The binder covers a surface of a phosphoglycerate mutase family protein where several short helices and their neighbouring loops meet, mixing nonpolar side chains with charged groups and accessible backbone. All structures and outcomes here are computed predictions that have not been checked by measurement.

Target sequence: MAPTIHLVRHAQGFHNLSIENEQLSDPDLTPLGEEQCAALRAAFPHHDKLTKLLASPMRRTVYTCLHAFGTESLLPITALPVFQEVSAQPCDIGSPVAKVKAEFEGKADYTGVEEAWCEKGPSSKYQPTLEKLTVRGKEARRTLREIAGTGDEHIVVVSHGGFLHFLTDDWHGVPDGRATGWSNCEFRSYQFVDPTGEDEDAALRETEESWQRREGNTIAPTQTEQRELRPIVLEKMAPYLNLSVPNGKLQTVQG

Starting binder sequence: MTEKEFARALRIFKEKLEEYNKDIEKKGLEFDIEDLKEKALERYGKKGITEEILNLLMKKVFMGI

Structure prediction before any mutation:
């Protein structure tokens, strides 16, 4: 018996529609995004097994979780800032806790979200450097292991396309020019490599069914192989991830 | 660029990426993201595809952001 983690990229938000819209603060889902959530609800095969809903505290991820998975028995959604997006772009800066706590009253639990969670400057653990993102990915995996327990629990986590790579350490395909990032409202299912819980890294491995759904009858890379791919991907893609660099400008958090 | 124009550009970029990958495979070449970018700008720059737009398309396609 092992828990299963269903990792979901949020549905289409307004920031996904244009370059200009990346300046929107903590944007809403689009009408197409709401349709994507309905389609995900209809297609997801494990609703009857779900015991817990987790989400990034950002509005688009909580709305995705509500629309695709919300039921009276599963609410409230647990909002955890460890699942927030990578960059410090305006669209990737969260809202003040008081605002989202009021907005999602009765739907999402924000008690685990610190007031400073939307700060991504040099003193923040959420600053988008490779080191801090690596630490946060490990923290997210260890948090999931604690929450999932040791039984046959099924958990949903709604997070973001960029961060899901750091959470899973899934870098496959990108060095070969394949478009293997999460699509909006795509889910992929994972289990812990070490069922004993002794693995310090809490490494995740995609289930065979989930891998076959997107990669067919190929063999999934091992976690060691994924970690070897990581520096190759990041060398080529770092300019496009909006990471903080030593000599680059740092974006300050505005709430 | 309008939202419809961006959606169309994203669809076209995915199609052209597949063509590019087939071409380099036929030639025995490895994937080179800067070569892809240079060729895309040369072919589509006169049609209004700027480097800024192309970088955004690449971010969305390769990283899912």
């Amino acid at each position: 018996m092992a828990p299963t983690i269903h990792l979901v990229r949020h549905a289409q938000g307004f920031h996904n529609l244009s370059i200009e819209n990346e300046q929107l603060s903590d944007p809403d889902l689009t009408p197409l995004g709401e349709e994507q959530c309905a389609a995900l609800r209809a297609a997801f095969p494990h609703h009857d097994k779900l015991t817990k809903l987790l989400a990034s505290p950002m509005r688009r991820t909580v709305y995705t979780c509500l629309h695709a998975f919300g039921t009276e028995s599963l609410l409230p959604i647990t909002a955890l800032p460890v699942f927030q997006e990578v960059s410090a772009q305006p669209c990737d800066i969260g809202s003040p806790v008081a605002k989202v706590k009021a907005e999602f009253e009765g739907k999402a639990d924000y008690t685990g979200v610190e007031e400073a969670w939307c700060e991504k400057g040099p003193s923040s653990k959420y600053q988008p450097t490779l080191e801090k993102l690596t630490v946060r990915g490990k923290e997210a995996r260890r948090t999931l292991r604690e929450i999932a327990g040791t039984g046959d629990e099924h958990i949903v986590v709604v997070s973001h396309g960029g961060f899901l790579h750091f959470l899973t350490d899934d870098w496959h395909g990108v060095p070969d020019g394949r478009a293997t990032g999460w699509s909006n409202c795509e889910f992929r299912s994972y289990q812990f490599v070490d069922p004993t819980g002794e693995d310090e890294d809490a490494a995740l491995r995609e289930t065979e069914e989930s891998w076959q759904r997107r990669e067919g009858n190929t063999i999934a890379p091992t976690q060691t192989e994924q970690r070897e791919l990581r520096p190759i991907v990041l060398e080529k893609m770092a300019p496009y991830l909006n990471l903080s660099v030593p000599n680059g400008k740092l974006q300050t958090v505005q709430g | 660029m309008t939202e419809k124009e961006f959606a169309r550009a994203l669809r076209i970029f995915k199609e052209k990426l597949e063509e590019y990958n087939k071409d380099i495979e036929k030639k025995g070449l490895e994937f080179d993201i800067e070569d892809l970018k240079e060729k895309a700008l040369e072919r589509y720059g006169k049609k209004g595809i700027t480097e800024e737009i192309l970088n955004l398309l690449m971010k969305k396609v390769f990283m899912g952001i």

The binder is a 65-residue minibinder with three helices. Helix 1 touches target L17 and G177, and helix 2 meets target K236 and M237. Helix 3 supplies most of the interface, including contacts with target I19, E22, H165 and Y240, while the tail beyond it hydrogen-bonds to target R9 and N16. Each design is made from the best design so far.

With M to I at position 58, the binder is predicted to be tighter than the starting design. Both residues rest against target Y240 from helix 3, while binder I33 trades its contact with target K236 for one with Y240. The stiffer, branched isoleucine may give the aromatic ring a better-defined surface to lie on. The mutation is carried forward.

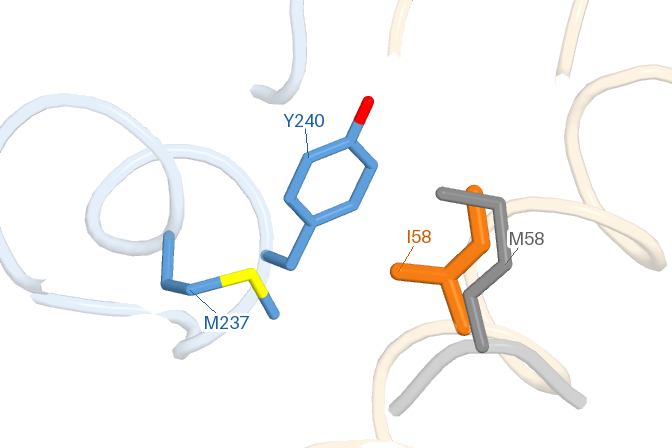
M to I at position 58 beside target M237 and Y240, with the old side chain gray, the new one orange and target residues blue. The close-ups each come from a single predicted structure, whose polar contacts are dashed; a bond that most other predictions lack is treated as absent in the text.

For E to R at position 3 with N to S at position 21, the predicted outcome is a large loss of binding. In helix 1, binder E3 lies against target L17 and binder N21 hydrogen-bonds to the backbone of target G177; the variant cannot be placed reliably. Serine may be too short for that bond, or the charge reversal may be unwelcome, but the effects cannot be separated.

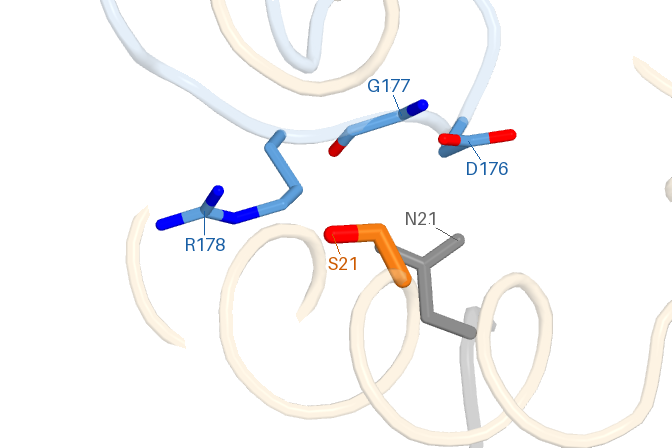
N to S at position 21, overlaid on the earlier pose near target D176, G177 and R178.

The variant with F to I at position 31 and K to T at position 37 seems, as modelled, to bind far less strongly than the best design so far. Binder F31, in a loop, covers target D176 and G177, and binder K37 in helix 2 touches and hydrogen-bonds to target Y240. No dependable pose emerges, perhaps because one or both shorter replacements fail to reach their partners.

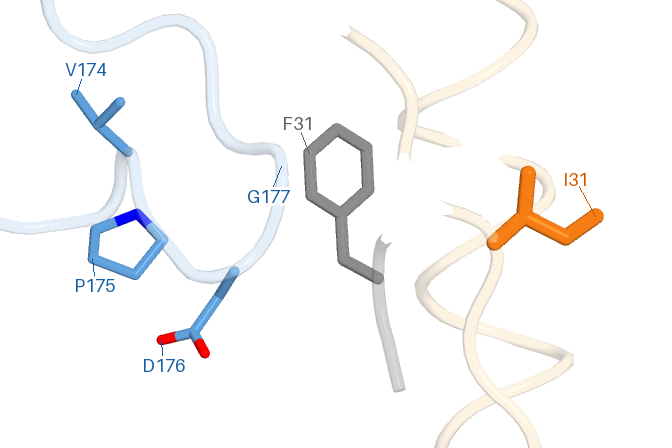
F to I at position 31, overlaid on the earlier pose beside target V174 through G177.

With K to A at position 60, the binder is expected to be much tighter. In the best design so far, this helix 3 lysine forms a salt bridge with target E22, whereas alanine only grazes target W182. Binder E3 gains a backbone hydrogen bond to target Q12 and packing against T30 and L32, although other binder residues lose contacts with target S18, W171 and N242. Removing a long side chain may let the binder settle in a way that is worth more than the salt bridge. The alanine is kept.

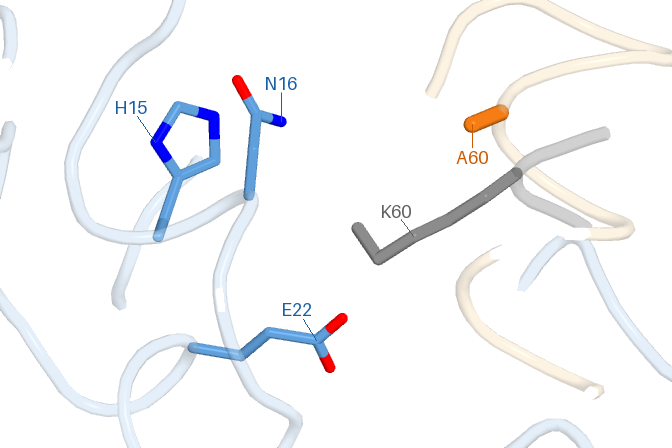
K to A at position 60, with target H15, N16 and E22.

The computed effect of T to L at position 2 on engagement of the target is a large loss. Binder T2, just ahead of helix 1, only brushes target L17, and the leucine variant has no settled placement. So slight a contact does not explain the result, though threonine can cap the start of a helix and leucine cannot.

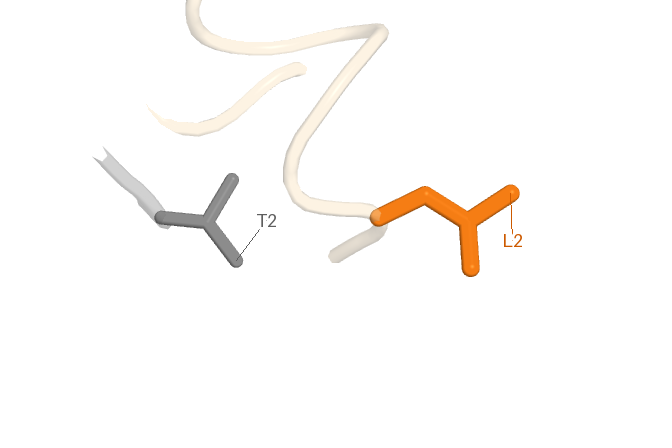
T to L at position 2, overlaid on the earlier pose.

The variant with L to Y at position 17 appears in the model to bind much less strongly. The leucine on binder helix 1 sits against target A179; tyrosine keeps that contact and adds target R178. However, binder K14 loses target A179, binder F31 loses target D176, and binder E3 loses its bond to target Q12. The larger ring may make room for itself at the expense of other contacts.

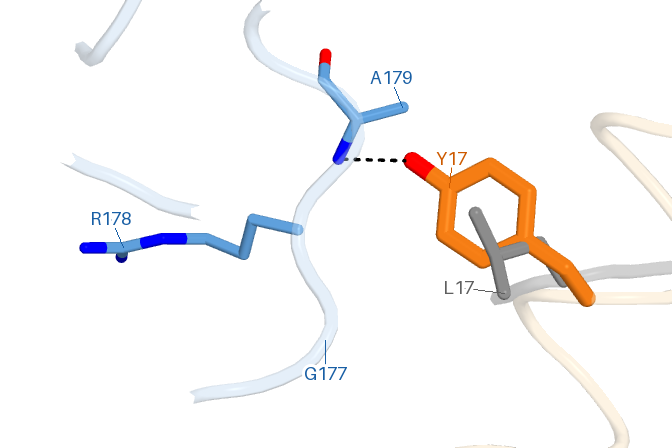
L to Y at binder position 17, with target G177, R178 and A179.

With G to L at position 64, the binder is predicted to be far looser than the best design so far. This tail glycine hydrogen-bonds through its backbone to target R9, and with leucine the model finds no convincing complex. There may be no room for a side chain, or the tail may need a backbone shape that favors glycine.

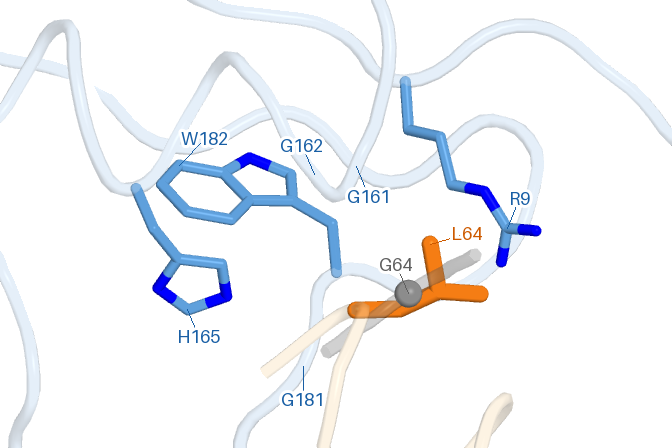
G to L at position 64, set on the earlier pose among target R9, G161, G162, H165 and W182.

For E to I at position 3 with I to V at position 65, the expected outcome is a steep loss of binding. Binder E3 bonds through its backbone to target Q12 and lies against L17, T30 and L32, while binder I65 lightly touches target residues including R9, E85 and G162. The variant's position is uncertain. Losing the acid at position 3 is a plausible cause, but the tail mutation could also contribute.

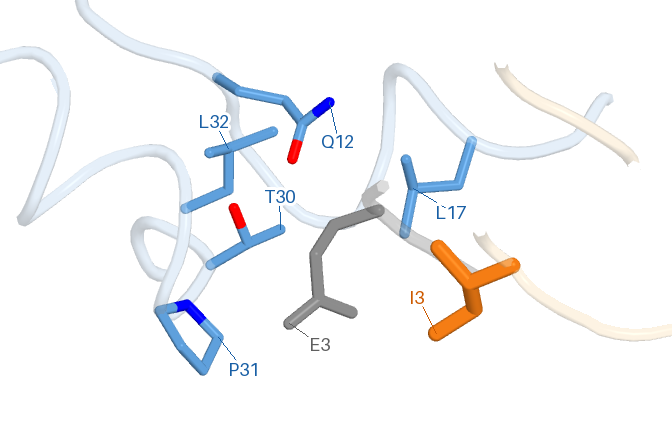
E to I at position 3, set on the earlier pose near target Q12, L17, T30 and L32.

The variant with G to V at position 64 seems, by prediction, to bind far more weakly. Where glycine offers its backbone to target R9, valine yields no reliable arrangement. Being smaller than leucine does not help it, which supports the inference that this position needs glycine's minimal size or its flexibility.

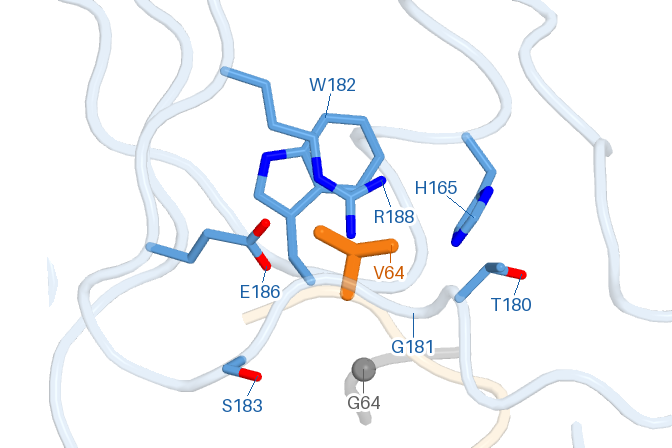
G to V at position 64, overlaid on the earlier pose near target H165, G181, W182 and S183.

With I to V at position 33 and F to Q at position 62, the binder is computed to be much looser. Binder I33 leans on target Y240, and binder F62 nestles among target V174, G177, R178 and M237. The variant cannot be positioned with confidence. Replacing a well-surrounded ring with a polar amide looks like the greater disruption, but neither mutation is tested alone.

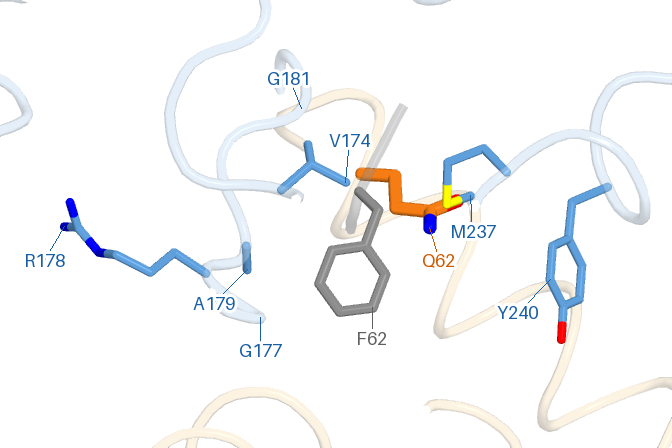
F to Q at position 62, set on the earlier pose among target V174, G177, R178 and M237.

The predicted outcome of K to E at position 4 is essentially no change in binding. Either residue only skims target L32 from helix 1. Binder E3 exchanges its bond to target Q12 for one to the backbone of target L32, and binder I33 regains target K236. Charge seems to matter little at position 4, and the best design so far retains its lysine.

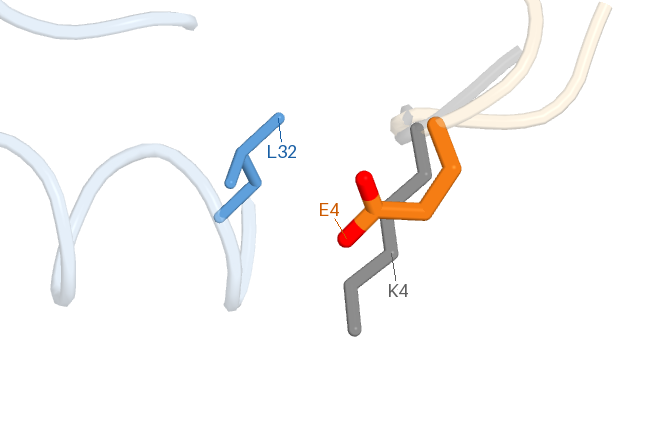
K to E at position 4, beside target L32.

The variant with L to Q at position 17 and I to V at position 33 appears, as modelled, to bind far less strongly. Binder L17 and I33 provide nonpolar contacts with target A179 and Y240 respectively, and the variant has no trustworthy pose. Added polarity or reduced packing could be responsible. Both designs with valine at position 33 fare poorly, but each carries another mutation.

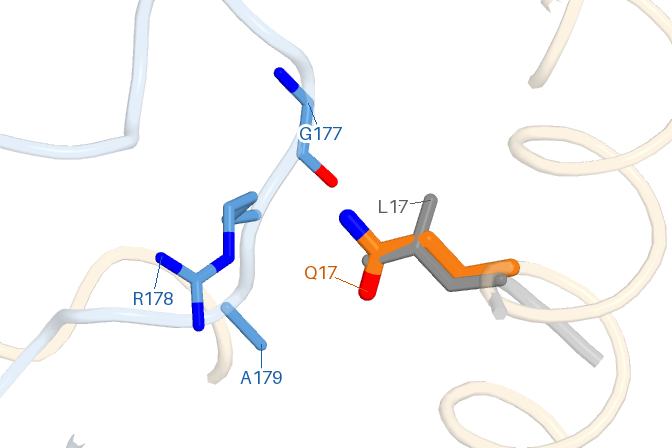
L to Q at binder position 17, overlaid on the earlier pose near target G177, R178 and A179.

With K to Y at position 4, the binder is expected to be far looser. Lysine makes only glancing contact with target L32, and the tyrosine variant finds no clear placement. Since glutamate is tolerated here, aromatic bulk is a likelier problem than loss of the positive charge, though the contacts do not show why.

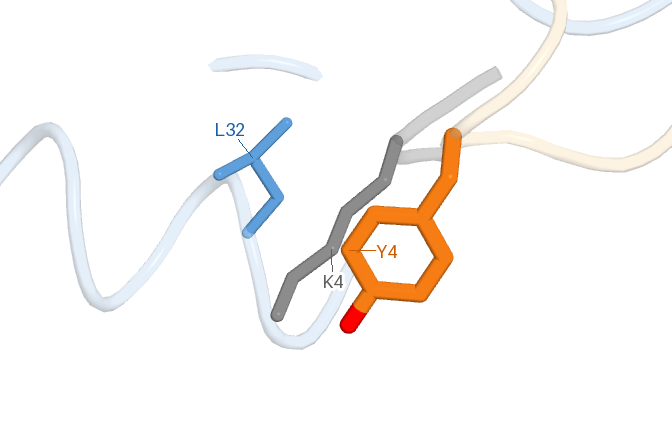
K to Y at position 4, set on the earlier pose beside target L32.

For F to Y at position 31 with L to T at position 56, the computed outcome is a large loss of engagement. Binder position 31 keeps target G177 but loses D176, and position 56 on helix 3 keeps target I19 but loses S18. The binder shifts, and its E3 parts from target Q12, T30 and L32. Either the added hydroxyl or the shorter, more polar threonine might unseat it.

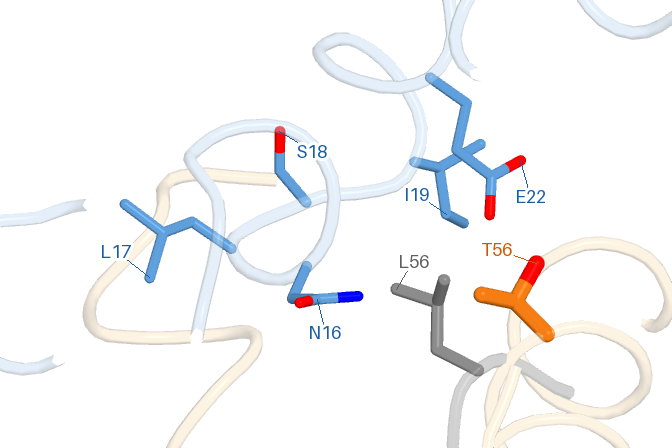
L to T at position 56, with target N16, L17, S18, I19 and E22.

The variant with E to T at position 51 seems in the model to bind much more weakly. Binder E51 has no consistent contact with the target, yet the variant cannot be placed reliably, so the contacts offer no explanation. Threonine favors helices less than glutamate does and may destabilize helix 3.

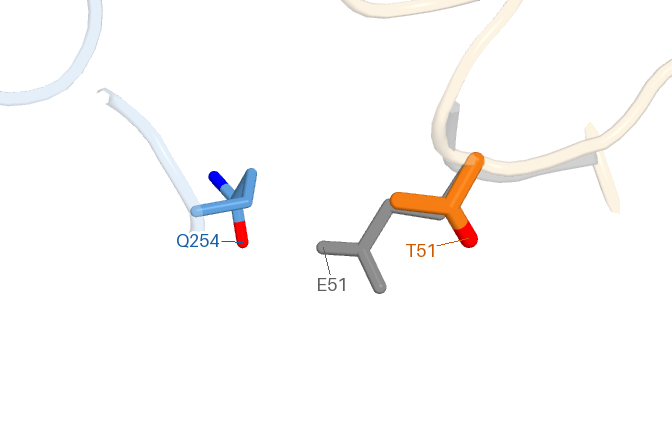
E to T at position 51, overlaid on the earlier pose with target Q254.

With E to D at position 3 and E to D at position 52, the binder is predicted to be tighter than the best design so far. Binder D3 keeps the contacts with target Q12, L17, T30 and L32 and adds a hydrogen bond to the L32 backbone. Binder D52 still rests on target I19, though it lies near the like charge of target E20, and binder I33 picks up target K236. The shorter acid at position 3 may fit better, but neither mutation can be credited alone. Both are carried forward.

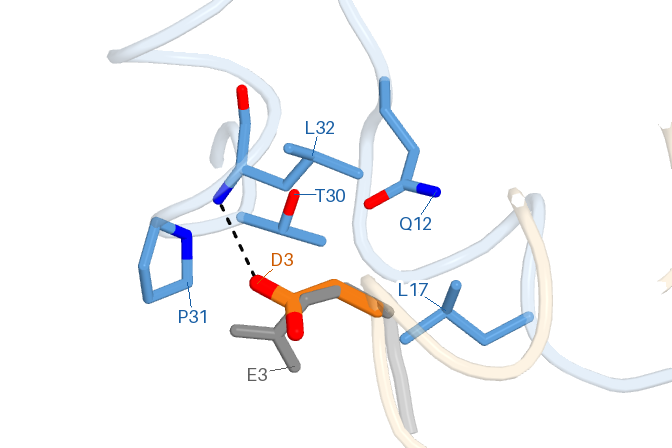
E to D at position 3, with target Q12, L17, T30, P31 and L32.

The modelled outcome of A to L at position 60 is a large loss of binding. Alanine lightly touches target G181 and W182, and leucine leaves the binder without a credible pose. Alanine outranks both lysine and leucine, suggesting that small size matters here more than nonpolar character. The alanine stays.

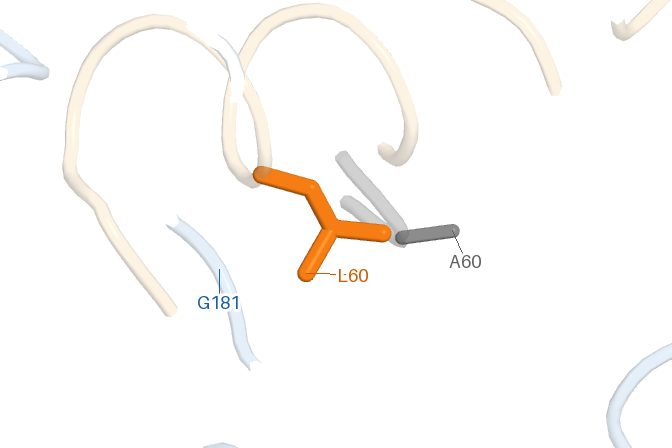
A to L at position 60, set on the earlier pose beside target G181.

The best design overall combines E to D at positions 3 and 52, M to I at position 58 and K to A at position 60. It is predicted to bind far better than the start, with a confidently modelled interface.

Final binder sequence: MTDKEFARALRIFKEKLEEYNKDIEKKGLEFDIEDLKEKALERYGKKGITEDILNLLIKAVFMGI

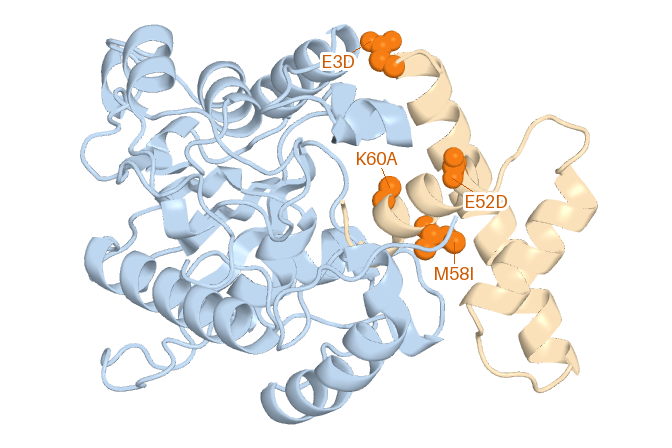
The final complex, with the target pale blue, the binder pale orange and side chains that differ from the start as orange spheres.

The predictions favor an interface carried by helix 3. Isoleucine is preferred to methionine at binder position 58, where it joins binder I33, K37, N55 and K59 around target Y240. Nonpolar binder residues L56, F62 and M63 cover target I19, V174, M237 and L241, and binder K59 pairs with target E22. The case for these supporting residues rests on modelled contacts and, for some, paired mutations. Single mutations give firmer support to a small residue at binder position 60 and to glycine at 64, whose backbone meets target R9.

Elsewhere, the predictions favor leucine at binder position 17 against target A179, with binder N21 and F31 retained beside target G177. The best design has aspartate at position 3 near the backbone of target L32, a choice tested only alongside aspartate at 52. Binder position 4 accepts lysine or glutamate. The changes to avoid, by prediction, are larger side chains at binder positions 60 and 64, tyrosine at 4 or 17, leucine at 2 and threonine at 51, the last two being costly even though those positions make little or no contact with the target.